A tryptophan on the C-terminal strand of UPF0250 protein DKW60_18310, from Pseudomonadota, lies at the centre of the site this nanobody is modelled to cover.

Target sequence: MSEEQESLIDFPCDFMIKAMGKTDSDFHQNVVEIGHRHDPKFDVTRIVARESKNGTYTSLSVTVYAESKPHLDKIYQDLFDNEHVLWAL

Starting nanobody: QVQLVESGGGSVQAGGSLRLSCAASGYTSSIKQMAWFRQAPGKGDERVAVIDIADGRTNYADSVKGRFTISQDNAKNTVYLQMNSLKPEDTALYYCASAQFDSYGEPEMNWGQGTQVTVSS

In silico complex, binder last:
């Protein structure tokens, strides 16, 4: 019996979260602030932005240095709590 | 593609309970997260709860923590929202949403039609 390779995470690691929000909002700025809160070396090179086809939504690929599962969970909760972050995958 | 159908809404007095269901059909194996949103009259949308389908991780809005519980039944492709200790402020159209990746790896969303919840004092 073998298990398929799953999303088992070896901490610590760089972990990529995909967030989505409205383009014409404080979404990008709020995600940057959350990144800095959780990773003191976080900077703009850790974010890659892409707009949806019609430009209404922006997708941010955000790489954070996650030290543990509880740390990553806190980052996800902060993203969830932010009114401008629609999804954090 | 994914289709979402909500049920379980209705009218209840303050302090009561309701359980909402959201049944997913279609290409459901691609779904990564499901969430409940609500829209009260004259207000913007509020995300109430989210569940990660793979690992069961949940998040809740502060306004509902301790009162609402999101859960899943993967065998039925269904998520639930158990709503306890309801308040008149919980009156809203409740709808579910799913997030998945399309064939290019971009996040994609689907929305249900919604089910009305009315809480009277």
């Amino acid at each position: 019996m073998s298990e398929e390779q799953e999303s088992l995470i070896d901490f610590p690691c760089d972990f990529m979260i995909k967030a989505m929000g409205k383009t014409d909002s404080d979404f990008h700025q709020n995600v940057v602030e959350i990144g800095h809160r959780h990773d003191p070396k976080f900077d703009v090179t850790r974010i890659v932005a892409r707009e949806s086809k019609n430009g209404t939504y922006t997708s941010l690929s955000v790489t954070v240095y996650a030290e543990s599962k509880p740390h990553l969970d806190k980052i996800y909760q902060d993203l969830f709590d932010n009114e401008h972050v629609l999804w954090a995958l | 593609q994914v289709q979402l159908v909500e049920s379980g809404g209705g009218s209840v007095q303050a302090g009561g309970s309701l359980r909402l269901s959201c049944a997913a059909s279609g290409y459901t194996s691609s779904i990564k997260q499901m969430a409940w949103f609500r829209q009260a009259p004259g207000k913007g949308d509020e995300r109430v709860a989210v569940i990660d389908i793979a690992d069961g991780r949940t998040n809740y809005a502060d306004s509902v923590k301790g009162r609402f519980t999101i859960s899943q039944d993967n065998a039925k492709n269904t998520v639930y929202l158990q709503m306890n200790s309801l308040k008149p402020e919980d009156t809203a159209l409740y709808y579910c949403a799913s997030a998945q990746f399309d064939s290019y790896g971009e996040p994609e969303m689907n929305w249900g039609q919604g089910t009305q919840v009315t809480v009277s004092s």

Every structure here is computed, and every effect reflects a model's assessment of the interface, not a measurement. Residues are numbered sequentially along each chain, not by an antibody scheme.

That tryptophan, target W87, is surrounded by binder A35, V50, A97, A99 and M109. Target M20, L86 and L89 on strands, and F80 on a helix, extend the nonpolar surface. Each trial is compared with the template, the best design so far, which is initially the starting nanobody.

## Trial 1: Q33F, F101V, G105Y

With Q33F, F101V and G105Y, predicted binding is essentially unchanged. In CDR1, F33 reaches target F80 but gives up glutamine's hydrogen bond to the target A88 backbone. In CDR3, V101 keeps target L89 and loses K18, while Y105 gains a backbone hydrogen bond to that lysine. The pose shifts, and gains and losses may cancel. The template stays.

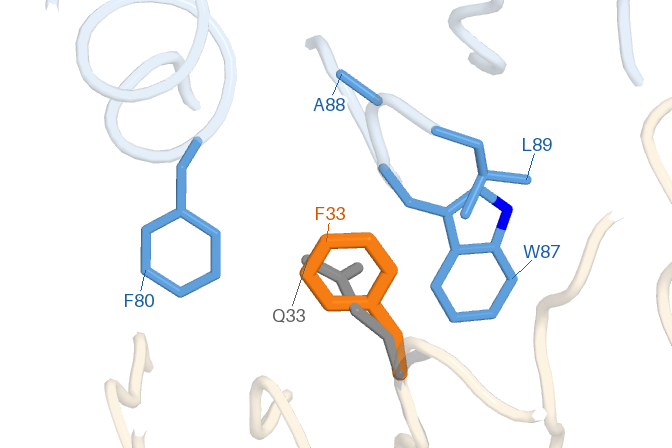
Q33F near target F80, W87, A88 and L89, with the old binder laid onto the new pose, the old side chain gray, the new one orange and target residues blue. In every panel, a dashed line is a polar contact in that particular model; only those that persist from model to model count as bonds in the text.

## Trial 2: A99R, G105W, M109I

The CDR3 replacements A99R, G105W and M109I reduce predicted binding. In the template, A99 and M109 lie against target W87, M109 also meets target M20, and G105 grazes target K18. The variant cannot be placed reliably, so its contacts are unknown. A long, charged arginine may fit poorly beside the tryptophan.

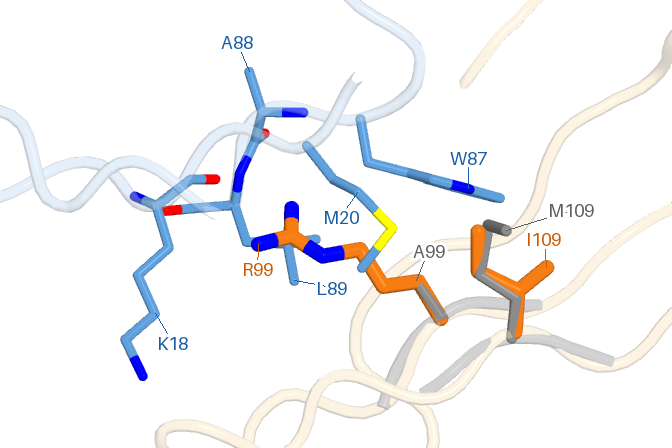
M109I and A99R overlaid on the template pose, near target M20, W87 and L89.

## Trial 3: R57Y, G105Q

The variant with R57Y and G105Q is predicted to bind more weakly. Binder R57, in CDR2, rests on target Y76 in the template, while G105 contributes little contact. No dependable pose emerges, so contacts cannot explain the loss or assign it to either replacement.

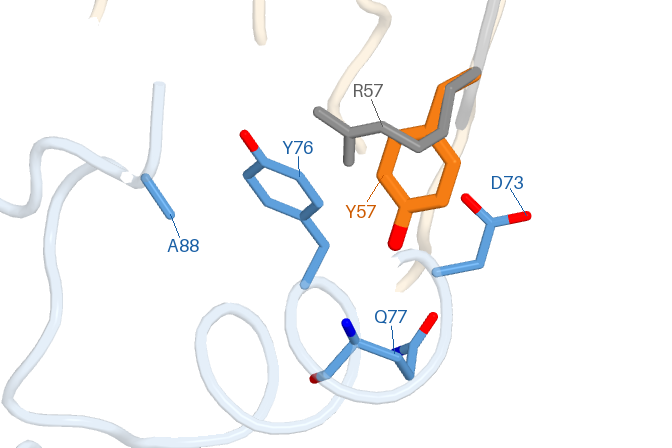
R57Y overlaid on the template pose, near target D73, Y76 and Q77.

## Trial 4: V50R, A99Q, E106S

Predicted binding is reduced by V50R, A99Q and E106S. Template V50 touches target F80 and W87, A99 touches W87, and E106 forms a salt bridge with target R50. The new arrangement is uncertain, but serine cannot retain the charge pair, and polar groups may be costly to bury against the aromatic patch.

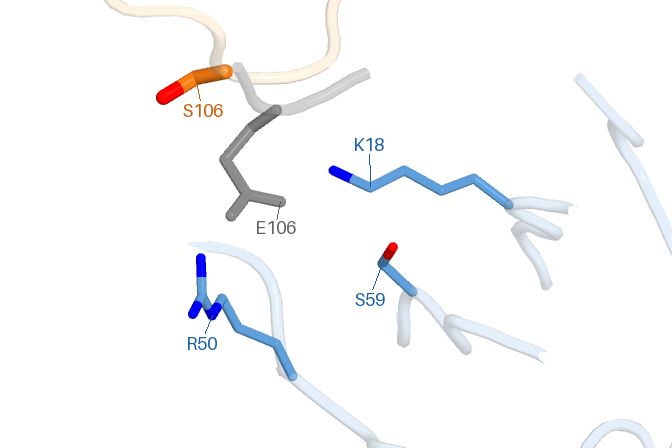
E106S overlaid on the template pose, near target K18, R50 and S59.

## Trial 5: N59D, A99L

Together, N59D and A99L greatly reduce predicted binding. Binder N59 hydrogen-bonds to target Q77 and contacts F80 in the template. The variant has no trustworthy pose. Aspartate might be repelled by nearby target D81, and leucine might overfill alanine's place against W87.

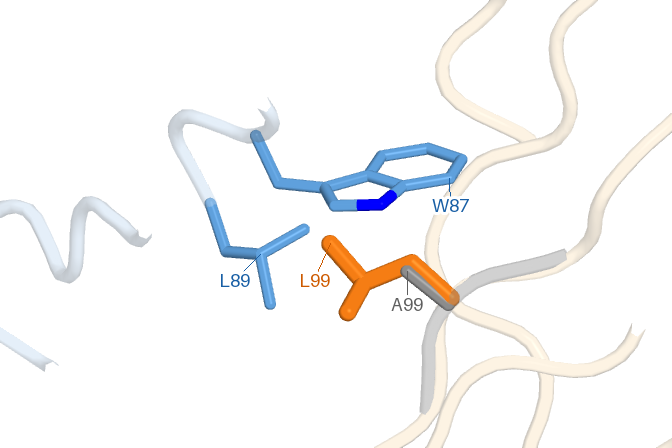
A99L overlaid on the template pose, beside target W87 and L89.

## Trial 6: S98L, F101W

With S98L and F101W, the nanobody is predicted to bind more weakly. Template S98 only brushes target W87, whereas F101 lies against target K18 and L89. Both replacements add bulk that CDR3 may not accommodate, though the modelled complex is too uncertain to show this.

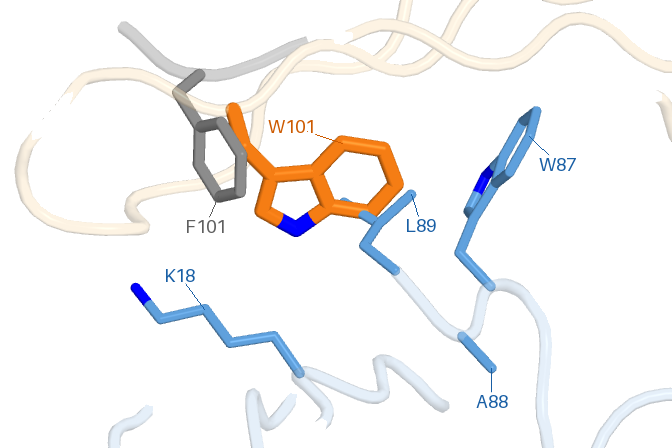
F101W overlaid on the template pose, near target K18, W87 and L89.

## Trial 7: S98K, A99L

Pairing S98K with A99L reduces predicted binding. Two small binder residues beside target W87 become large, one of them charged, and the new contacts are unresolved. Arginine, glutamine and leucine at binder position 99 all accompany losses, which suggests limited room, although none is tested alone.

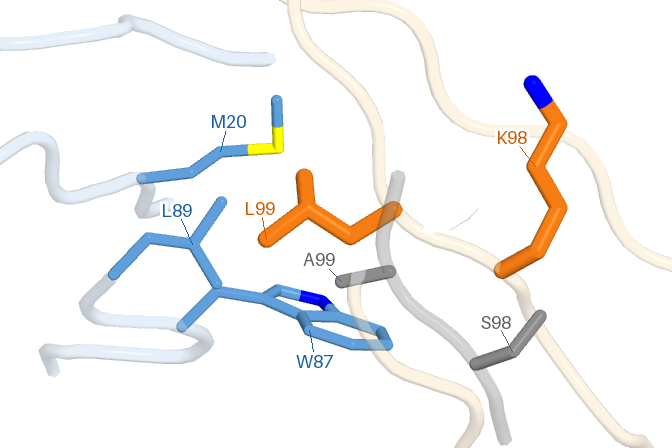
A99L and S98K with target M20, W87 and L89.

## Trial 8: S98L, E106L, P107F

The combination of S98L, E106L and P107F is predicted to bind more weakly. It removes the glutamate paired with target R50 and the proline resting on target M20, and enlarges a marginal neighbour of W87. Without a reliable pose the cause stays open, but adding nonpolar bulk is evidently not enough.

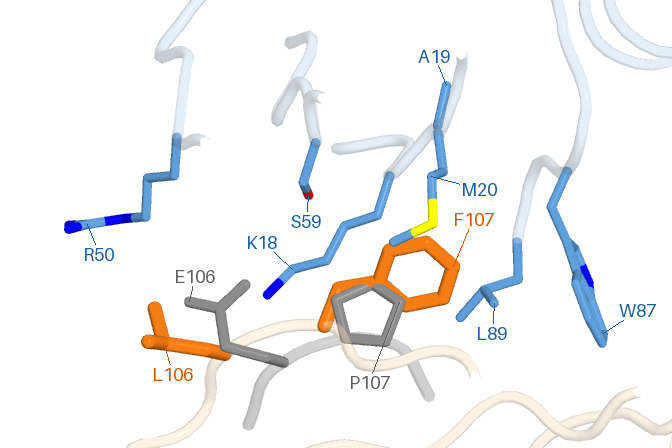
P107F and E106L with target K18, M20, R50 and W87.

## Trial 9: R57Y, P107I

With R57Y and P107I, predicted binding is greatly improved. Where proline meets only target M20, I107 spans K18, A19, M20 and L89, so a branched aliphatic side chain appears to suit this strand surface. Binder position 57 moves from target Y76 to F80, placing one aromatic ring against another.

The pose shifts as well. Binder Q33 gains target F80, binder F37 gains L86, and binder N59 switches its hydrogen bond from Q77 to D81. Framework R47 loses its packing against target F80 and L86. Since R57Y also appears in the weaker variant of trial 3, P107I is a plausible driver, but it is not isolated. Both replacements enter the template.

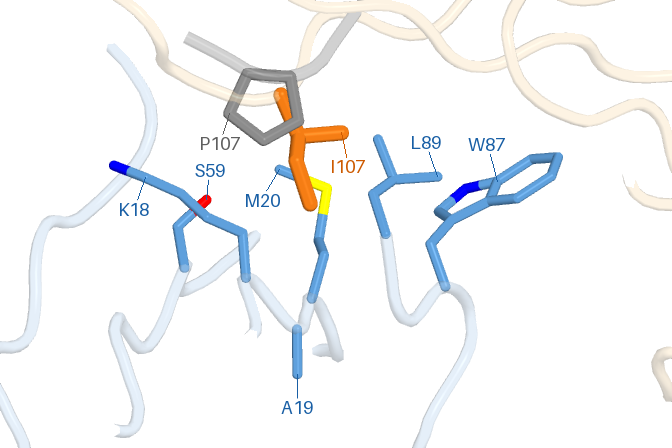
P107I with target K18, A19, M20 and L89.

## Trial 10: Q33L, D52Q

Q33L and D52Q give a design predicted to bind much more weakly than the new template. L33 still touches target F80, W87 and L89, but cannot make glutamine's hydrogen bond to the A88 backbone. Q52 contacts target F80 in place of aspartate's hydrogen bond to the M1 backbone. Packing apparently fails to make up for the lost polar pairing.

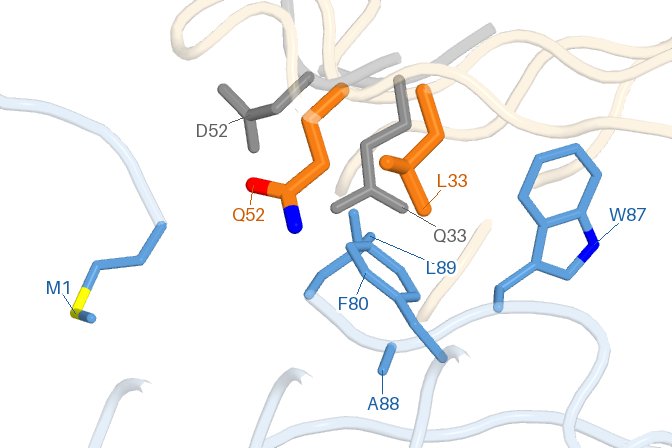
Q33L and D52Q with target M1, F80, W87, A88 and L89.

## Trial 11: D52W, N59V, Q100L

Predicted binding is sharply reduced with D52W, N59V and Q100L. W52 lies against target S2 and F80, without the hydrogen bond to M1. V59 keeps target F80 but loses the bond to D81, and position 100 remains marginal at target L89. The lost bonds may outweigh both the added packing and a new hydrogen bond from binder E106 to target S59.

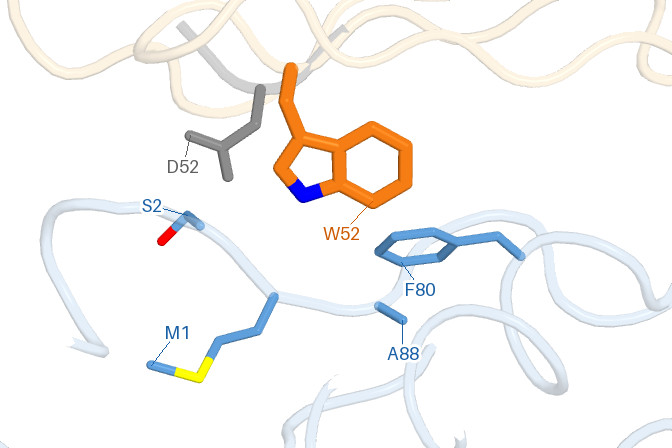
D52W with target M1, S2 and F80.

## Trial 12: D55W, N59L

Introducing D55W and N59L reduces predicted binding. W55 removes a negative charge close to target E6, but gives up contact with S2 and E3 and only skims Q77. L59 touches target F80 and D81 without hydrogen bonding. Any relief from charge repulsion seems too small to cover these losses.

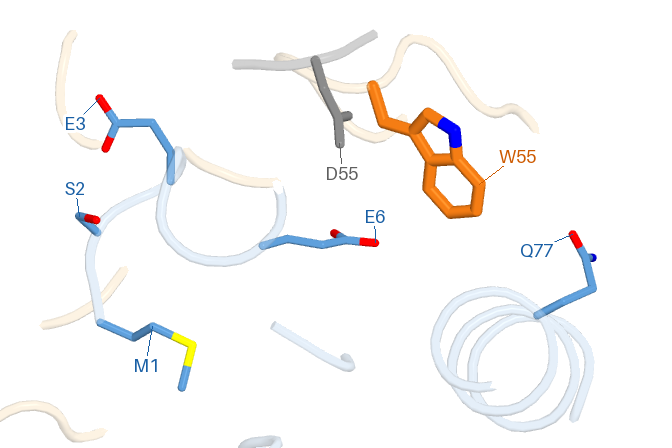
D55W with target S2, E3, E6 and Q77.

## Trial 13: D52E, S98D, A99V

The nanobody carrying D52E, S98D and A99V is predicted to bind far more weakly. E52 keeps the charge but loses the hydrogen bond to target M1. D98 puts an acid at the edge of target W87, while V99 contacts W87 and L89. Elsewhere, binder Q33 loses target F80 and binder N59 loses its bond to D81, though framework R47 regains packing on F80. The disturbance thus appears to spread beyond the replaced residues.

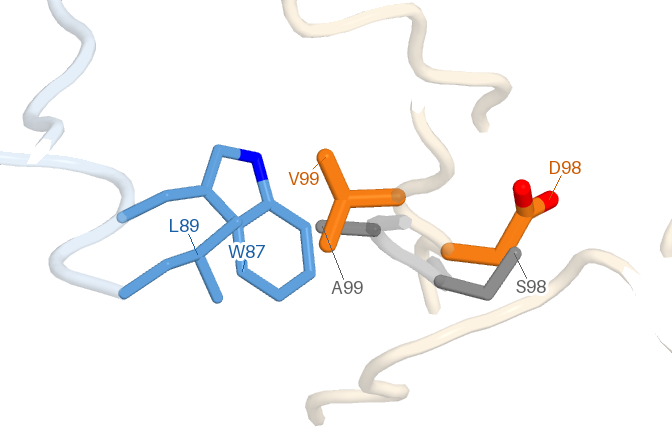
A99V and S98D with target W87 and L89.

## Trial 14: A35F, Y57G, N59G

A35F, Y57G and N59G strongly reduce predicted binding. The glycines remove side chains that cover target F80 and hydrogen-bond to D81, while phenylalanine replaces a small residue against W87. Lost contact, a looser CDR2 and crowding are all plausible, but no credible pose is available to separate them.

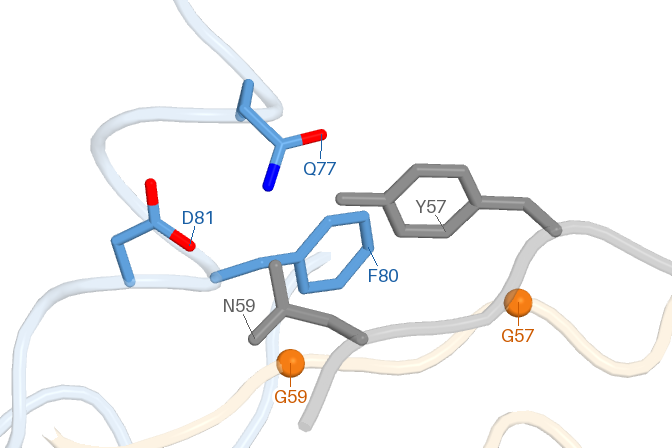
N59G and Y57G with target Q77, F80 and D81.

## Trial 15: F101S, G105S, I107N

After F101S, G105S and I107N, predicted binding is greatly reduced. Template F101 and I107 both cover target K18 and L89, I107 also reaches A19 and M20, and G105 makes a backbone hydrogen bond to K18. The variant's placement is uncertain, but polar side chains are probably poor substitutes on this largely nonpolar surface.

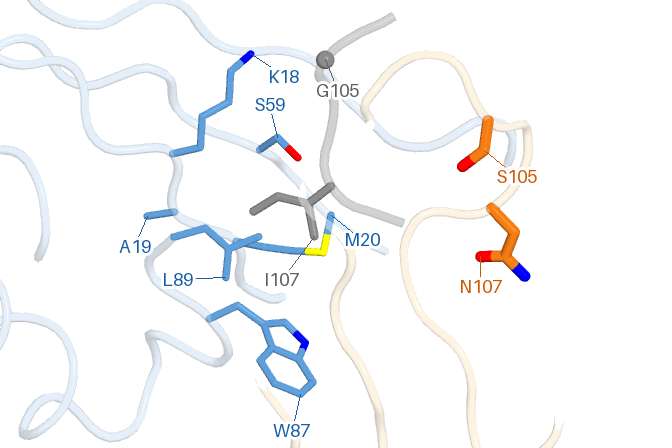
I107N and G105S overlaid on the template pose, near target K18, A19, M20 and L89.

## Trial 16: D52R, S103Y, M109Q

With D52R, S103Y and M109Q, the nanobody is predicted to bind more tightly. Q109 keeps methionine's contacts with target M20 and target Y57, and hydrogen-bonds to W87 where methionine simply rests against it. Glutamine has similar reach, and its amide can pair with an indole NH. Binder I107 also gains contact with W87.

R52 lies against target M1 without aspartate's hydrogen bond, so that bond seems dispensable and may not explain the losses in trials 10, 11 and 13. Binder position 103 has no consistent target contact before or after. M109Q offers the clearest rationale, but is not tested alone. All three replacements enter the template.

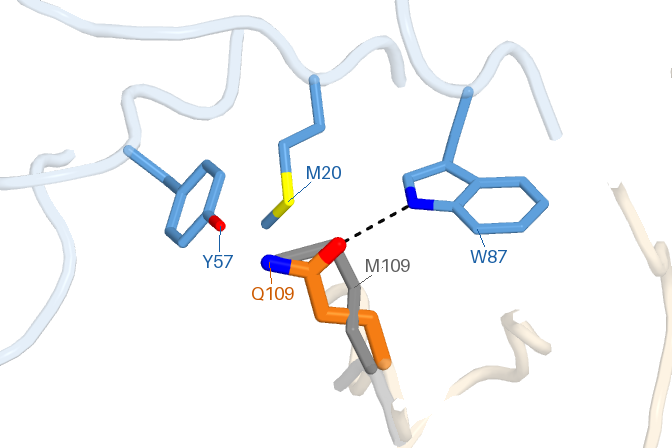
M109Q with target M20, Y57 and W87.

## The resulting design

The best design comes from trial 16. It carries D52R, R57Y, S103Y, P107I and M109Q, and is predicted to bind much more tightly than the starting nanobody, with a confidently modelled interface.

Final sequence: QVQLVESGGGSVQAGGSLRLSCAASGYTSSIKQMAWFRQAPGKGDERVAVIRIADGYTNYADSVKGRFTISQDNAKNTVYLQMNSLKPEDTALYYCASAQFDYYGEIEQNWGQGTQVTVSS

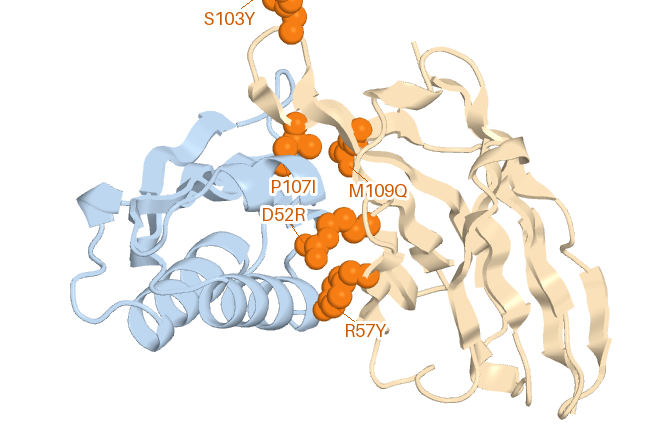
The final complex, with the target pale blue, the binder pale orange and side chains that differ from the start as orange spheres.

## What this target wants

The predictions favor a close nonpolar fit around target W87, M20, L89 and F80, although grouped replacements make each positional preference an inference. Small residues at binder positions 35, 97 and 99 leave room for W87. Branched I107 and aromatic F101 cover the neighbouring strand surface, while binder V50 and Y57 cover F80.

They also favor specific polar partners. Binder Q33 hydrogen-bonds to the target A88 backbone, N59 to target D81, Q109 to target W87, and framework R47 to the backbone of target F80, V85 and L86. Acidic binder E106 and D45 pair with target K18 and K22, respectively, and binder G105 reaches K18 through its backbone.

The predictions argue against enlarging binder positions 35, 98 and 99, making 101 and 107 polar, or exchanging the hydrogen-bonding amides at 33 and 59 for aliphatic side chains.